The target is the probable Fe(2+)-trafficking protein: MSRTIFCTFLQREAEGQDFQLYPGELGKRIYNEISKEAWAQWQHKQTMLINEKKLNMMNAEHRKLLEQEMVNFLFEGKEVHIEGYTPEDKK

The starting antibody Fv, numbered sequentially along each chain, is: VH: QITLKESGPTLVKPTQTLTLTCTFSGFSVSSGDVVLSWIRQPPGKALEWLASILGEILKYYNPSLKSRLTVTKDTSKNQVVLTMTNMDPVDTATYYCARTRDGAFDYWGQGTLVTVSS VL: DIQMTQSPSSLSTSVGDRVTITCRASQDISDFLAWYQQKPGKAPKLLIYDADKLQSGVASRFSGSGSGTDFTFTISSLQPEDVATYFCQQSYTTELTFGQGTKLEIK

The predicted pose of the binder on its target:
Amino acid sequence: MSRTIFCTFLQREAEGQDFQLYPGELGKRIYNEISKEAWAQWQHKQTMLINEKKLNMMNAEHRKLLEQEMVNFLFEGKEVHIEGYTPEDKK
Amino acid sequence: QITLKESGPTLVKPTQTLTLTCTFSGFSVSSGDVVLSWIRQPPGKALEWLASILGEILKYYNPSLKSRLTVTKDTSKNQVVLTMTNMDPVDTATYYCARTRDGAFDYWGQGTLVTVSS
Amino acid sequence: DIQMTQSPSSLSTSVGDRVTITCRASQDISDFLAWYQQKPGKAPKLLIYDADKLQSGVASRFSGSGSGTDFTFTISSLQPEDVATYFCQQSYTTELTFGQGTKLEIK
């Protein structure tokens, strides 16, 4: 059964996710506020971030960073900005 | 009607690799908003979650077993596959696949007993 | 990981009685808790999710309550078909864990 929600990311009505997929309170907020379309865009962005920043999902700090990026992407509409960040400086 | 069915060997020797397949009917595993999980239960003992796959990329493993587990999805066959390496007699259990929604397992397969012995 | 401790480990009671089973989490898990029924030789059946929400098709004599670390599962009037083992399960993190189970018997 599809749900229509007001998608915070798209700023319009869109088809919501059928169920809570991501765990915890953030997952509940995503279920309530983020459409299937918006979630798919995050999945693509997530893949790009993991590959480009060489994130290890077994590393707790990397998981926390990715979760913060998810919140920024889905809810804040902010451009991702890392002060002093240099992609080629992977030390 | 939503159904899940586990298939694979019922007898495995120690050190061998177990491969189990879960076949789904009544919904598509190709959906990016579907979570599929594997759970096992040793005879007379508690349930133990093994692994979950969310969408195409996100895979979560029981930390005590993560070096031994791989979960993959085959969307063309509507299947999810669990691989578990280096089997030991303590891994004897009924293995279930399940659909996960709202943090809970709302549909389960009937389970398959895997016995690990020489 | 999050440890789930059920009590009692077993109980025996009469048809028509009110049954209460508790589940305690080793940390605050908000309301991210589910309850299952498992009969011998069968897969578990989901009864309650999000601590207090009844799964579709489940009898109204089953209920759940609680949040944080302490959760209660209740059968308002025990029926013969309710003989089973009952489990709680948390979903606060992606590392899902189950309680050890409570065996429920009649008499």

None of these binders has been made or tested; all structures and binding effects are computed.

## Round 1: VH G103→T

Owing to VH G103→T in CDR-H3, the complex is predicted to weaken greatly. The glycine only grazes target Q20, and the threonine variant cannot be placed reliably. A branched side chain may crowd this spot or restrict the loop's backbone. Glycine stays.

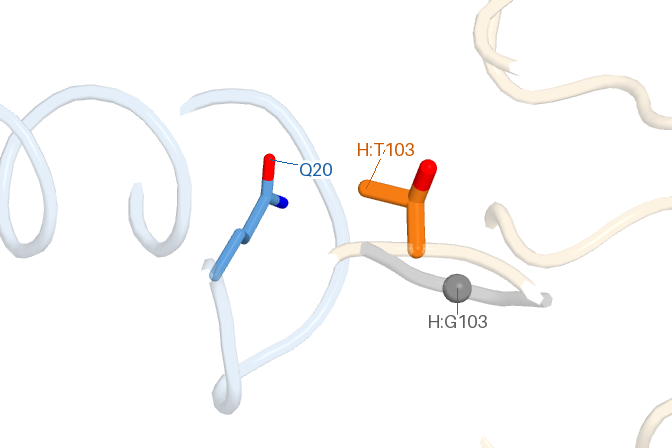
VH G103→T is overlaid on the earlier pose, with the old residue gray, the new one orange and target Q20 blue. Each close-up shows one of several predicted models, with close polar atoms joined by dashes; the text goes by what most predictions agree on, which may be fewer bonds.

## Round 2: VL S30→Y

Predicted binding, given VL S30→Y in CDR-L1, drops sharply. Serine hydrogen-bonds to E25 on a target helix, whereas tyrosine yields no dependable pose. Its ring probably carries the hydroxyl too far out to serve the same role. The baseline is unchanged.

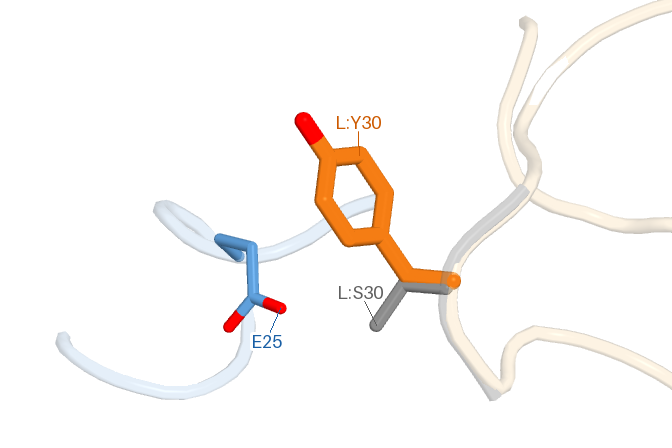
VL S30→Y is overlaid on the earlier pose beside target E25.

## Round 3: VH V35→R

The computed binding call for VH V35→R in CDR-H1 is a large loss. Valine rests against target L21, and with arginine the binding mode becomes uncertain. A long, charged side chain likely suits this nonpolar contact poorly. Valine is retained.

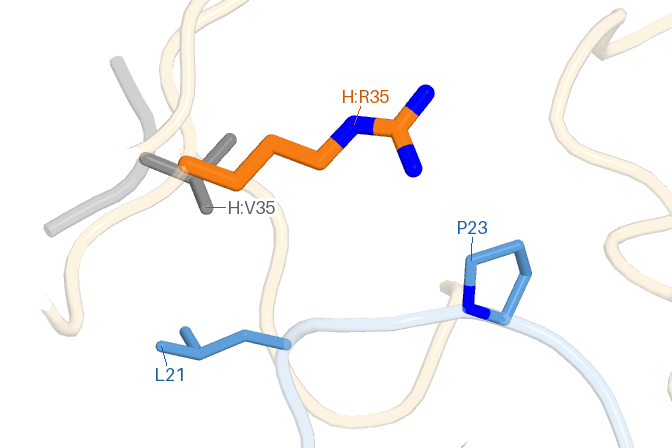
VH V35→R is shown with target L21 and P23.

## Round 4: VH L54→V

Per the model, VH L54→V in CDR-H2 probably impairs recognition severely. This leucine also lies against target L21, and the variant finds no convincing placement. Valine is hydrophobic too, so its shorter reach or earlier branching may be responsible. The swap is dropped.

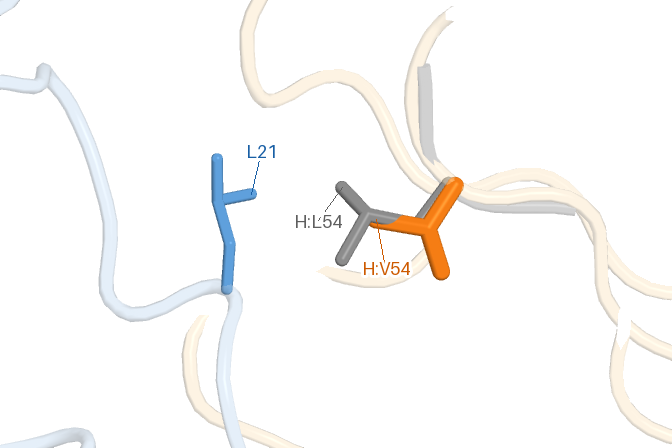
VH L54→V is overlaid on the earlier pose beside target L21.

## Round 5: VH Y60→F

Our model suggests that VH Y60→F in CDR-H2 enhances recognition of the target. Tyrosine only brushes target Y22, while phenylalanine packs against it. Removing the hydroxyl may let the ring settle closer without burying a polar group. This variant becomes the baseline.

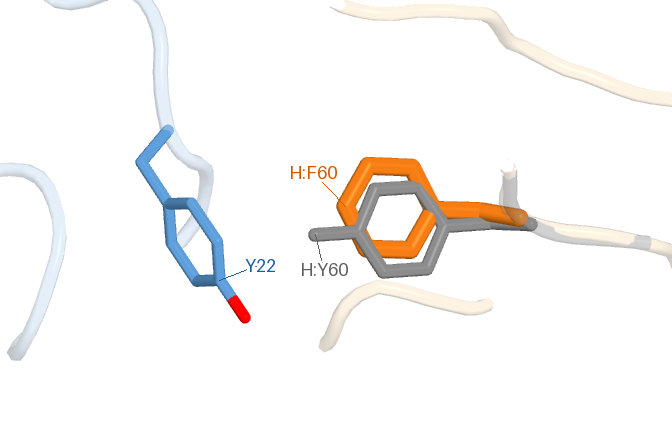
VH Y60→F is shown with target Y22, the old binder overlaid on the new pose.

## Round 6: VL S91→H and T93→V

Owing to VL S91→H and VL T93→V in CDR-L3, the modelled complex weakens markedly. In the baseline, VL S91 forms a backbone-to-backbone hydrogen bond with target G24, and VL T93 skims target P23. The variant has no reliable pose. Histidine's bulk could disturb the bond, but the two effects cannot be separated. Neither swap is kept.

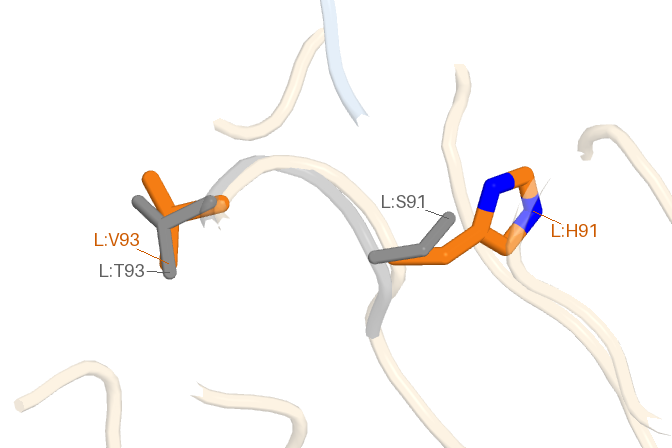
VL S91→H and VL T93→V are overlaid on the earlier pose.

## Round 7: VH L58→A and VL S91→F

Expected binding, given VH L58→A in CDR-H2 and VL S91→F in CDR-L3, drops steeply. The leucine sits against target Y22 and Q46, and the serine's backbone bonds to target G24; the variant's contacts are uncertain. Lost packing at alanine, crowding by phenylalanine or both could account for this. The baseline stands.

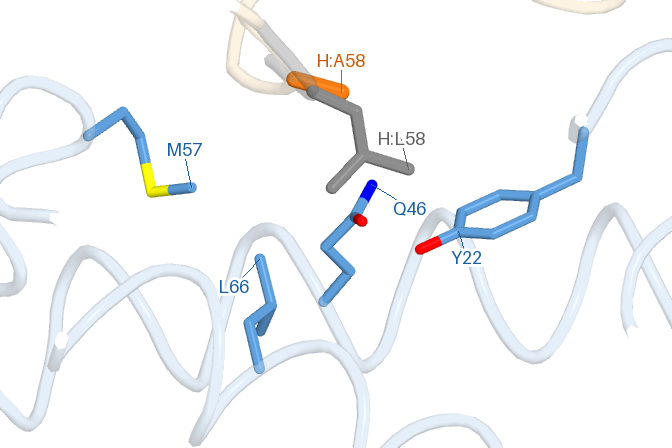
VH L58→A is overlaid on the earlier pose among target Y22, Q46, M57 and L66.

## Round 8: VH I57→V and D102→N

The predicted binding call for VH I57→V in CDR-H2 with VH D102→N in CDR-H3 is a gain. Valine keeps isoleucine's packing against Q46 and I50 on a target helix but gives up target T47 and M57. Asparagine preserves aspartate's hydrogen bonds to the target Q20 backbone, though not its packing against target F19.

These losses do not explain the gain. An easier fit against the helix or removal of a negative charge might, but neither swap is tested alone. Both enter the baseline.

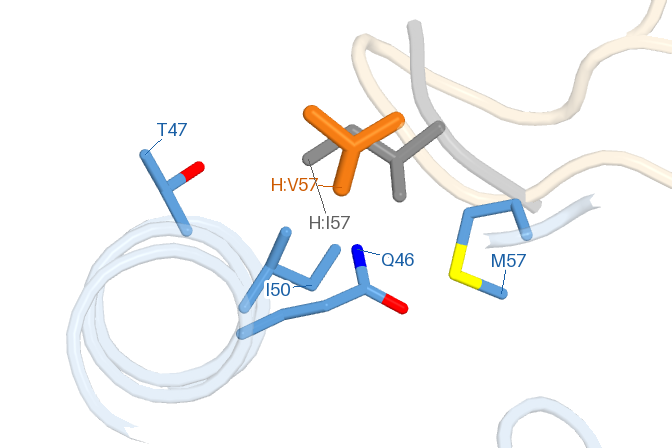
VH I57→V is shown with target Q46, T47, I50 and M57.

## Round 9: VH Y61→F

Per the model, VH Y61→F in CDR-H2 probably leaves recognition about the same. Either ring lies against M58 in a target loop, suggesting that the hydroxyl contributes little. The baseline keeps tyrosine.

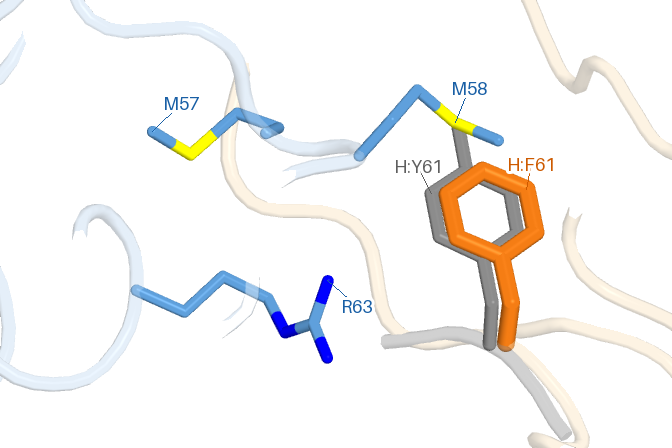
VH Y61→F is shown with target M57, M58 and R63.

## Round 10: VH V57→L

Our model suggests that VH V57→L in CDR-H2 hinders recognition. Leucine holds on to target I50 but trades target Q46 for T47. The compact, beta-branched valine may match this helix surface better, and it stays.

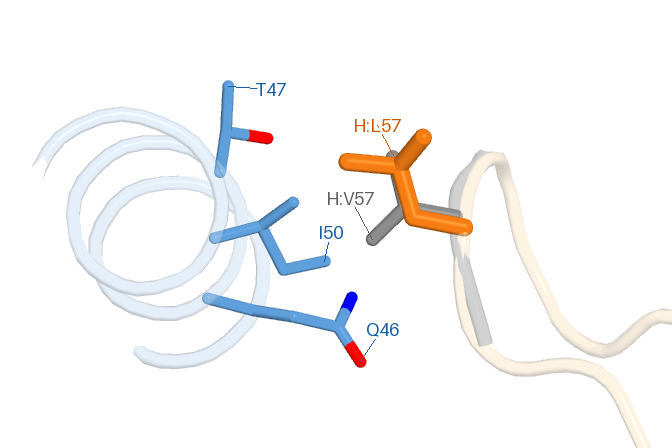
VH V57→L is shown with target Q46, T47 and I50.

## Round 11: VH R101→Y and N102→Q

Owing to VH R101→Y and VH N102→Q in CDR-H3, the complex is expected to weaken greatly. Arginine leans on target F19 and asparagine bonds to the target Q20 backbone, but the variant cannot be positioned with confidence. A rigid ring or a longer amide could each upset this close fit. Both swaps are discarded.

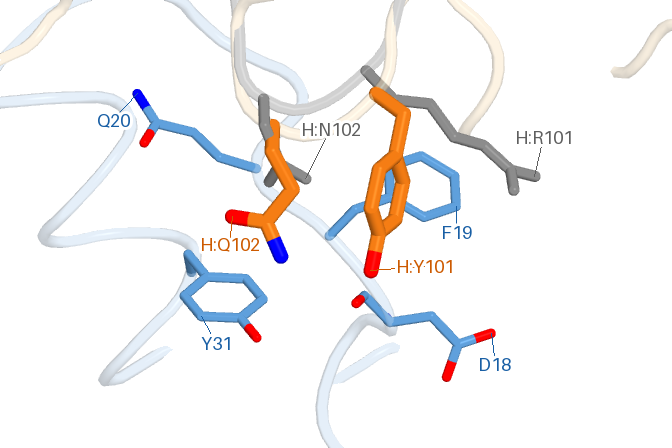
VH R101→Y and VH N102→Q are overlaid on the earlier pose near target D18, F19, Q20 and Y31.

## Round 12: VL S91→M

Computed binding, given VL S91→M in CDR-L3, drops. The backbone hydrogen bond to target G24 survives, but elsewhere VH D33 now lies near target D18. The larger side chain may nudge the binder enough to bring these negative charges together. Serine remains.

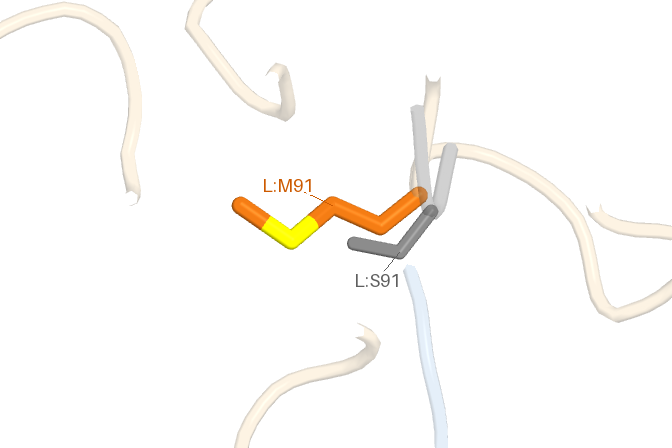
VL S91→M is shown in close-up.

## Round 13: VH R101→E

The modelled binding call for VH R101→E in CDR-H3 is a heavy loss. Arginine lies along target F19, while glutamate gives no trustworthy pose. It offers the ring less surface, and its negative charge may be repelled by nearby target D18. Arginine is retained.

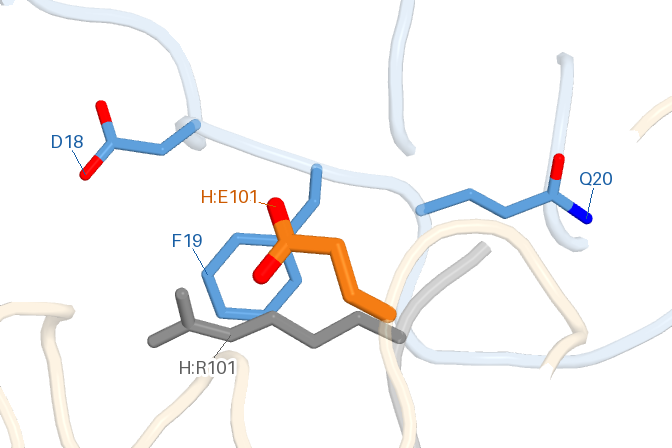
VH R101→E is overlaid on the earlier pose near target D18, F19 and Q20.

## Round 14: VL S91→T

Per the model, VL S91→T in CDR-L3 probably impairs recognition. Threonine loses the backbone bond to target G24 and only grazes target P23 and G24. VH D33 gains packing against target L21 but again approaches the like-charged target D18. As with methionine, extra bulk seems to be felt across the interface. The baseline is unchanged.

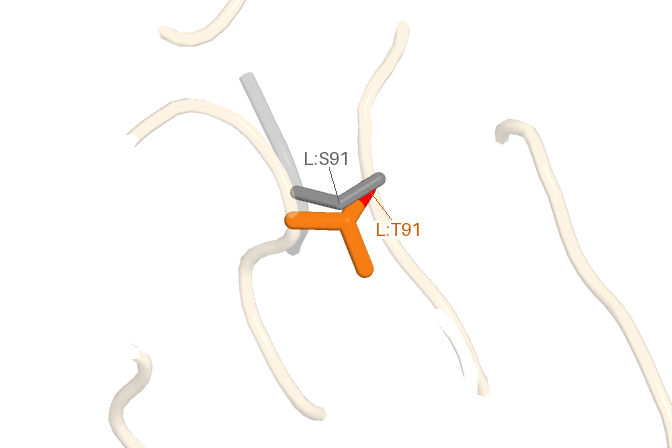
VL S91→T is shown in close-up.

## Round 15: VH V57→G

Our model suggests that VH V57→G in CDR-H2 strongly hinders recognition. Valine's packing against target Q46 and I50 gives way to glancing contact with target Q46, I50, M57 and L66, and the binder shifts position. Some nonpolar bulk appears necessary to seat this loop on the helix. Valine stays.

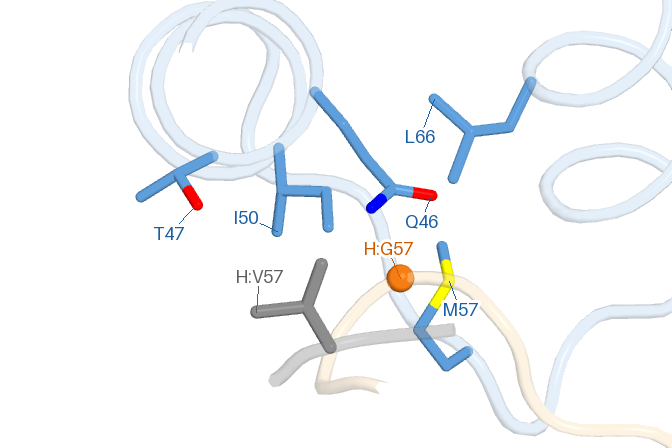
VH V57→G is shown with target Q46, T47, I50, M57 and L66.

## Round 16: VL Y92→G

Owing to VL Y92→G in CDR-L3, the complex is predicted to strengthen. Tyrosine makes only faint contact with target G24 and E25, and glycine only with G24, so the contacts do not explain the gain. Glycine may let the loop relax beside the target backbone. The swap is carried forward.

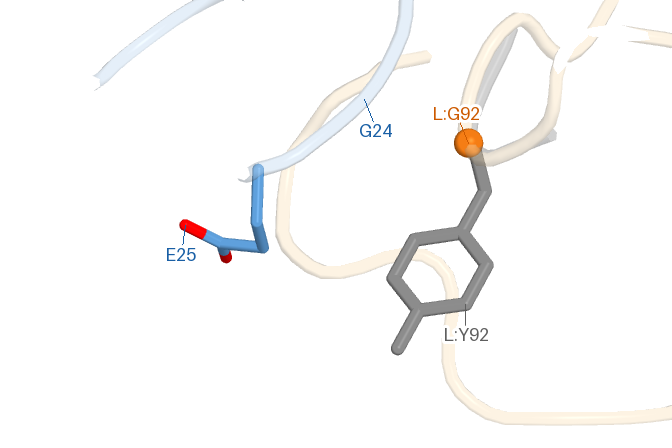
VL Y92→G is shown with target G24 and E25.

## The resulting design

The best design overall carries VH I57→V, VH Y60→F, VH D102→N and VL Y92→G. Its predicted binding is far better than that of the starting design, and its interface is modelled with moderate confidence.

Its sequence is: VH: QITLKESGPTLVKPTQTLTLTCTFSGFSVSSGDVVLSWIRQPPGKALEWLASILGEVLKFYNPSLKSRLTVTKDTSKNQVVLTMTNMDPVDTATYYCARTRNGAFDYWGQGTLVTVSS VL: DIQMTQSPSSLSTSVGDRVTITCRASQDISDFLAWYQQKPGKAPKLLIYDADKLQSGVASRFSGSGSGTDFTFTISSLQPEDVATYFCQQSGTTELTFGQGTKLEIK

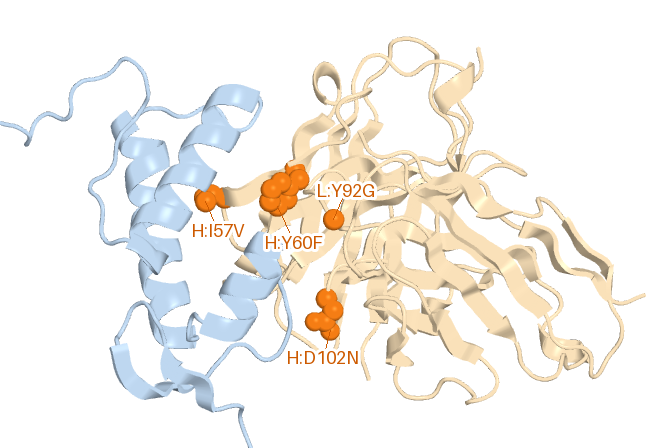
The whole final complex is shown with the target pale blue, the binder pale orange and the side chains that differ from the start as orange spheres.

## What the target wants from a binder

The predictions favor well-fitted nonpolar side chains along the target loop around L21 and Y22: valine at VH 35, leucine at VH 54 and 58, and phenylalanine at VH 60. Against target Q46 and I50, VH 57 does better with valine than with leucine or glycine. Either tyrosine or phenylalanine at VH 61 can cover target M58.

In CDR-H3, they favor arginine at VH 101 against target F19, a short polar residue at VH 102 bonding to the target Q20 backbone, and glycine at VH 103. Serines at VL 30 and 91 hydrogen-bond to target E25 and G24 respectively, and glycine is preferred to tyrosine at VL 92. In the final model, VL F32 also covers target G24, E25 and K28, and VL D50 forms a salt bridge with target K28, although neither position is varied.

The predictions argue against enlarging VH 103, VL 30 or VL 91, shortening VH 54, removing the side chain at VH 57, placing arginine at VH 35 and bringing negative charge near target D18.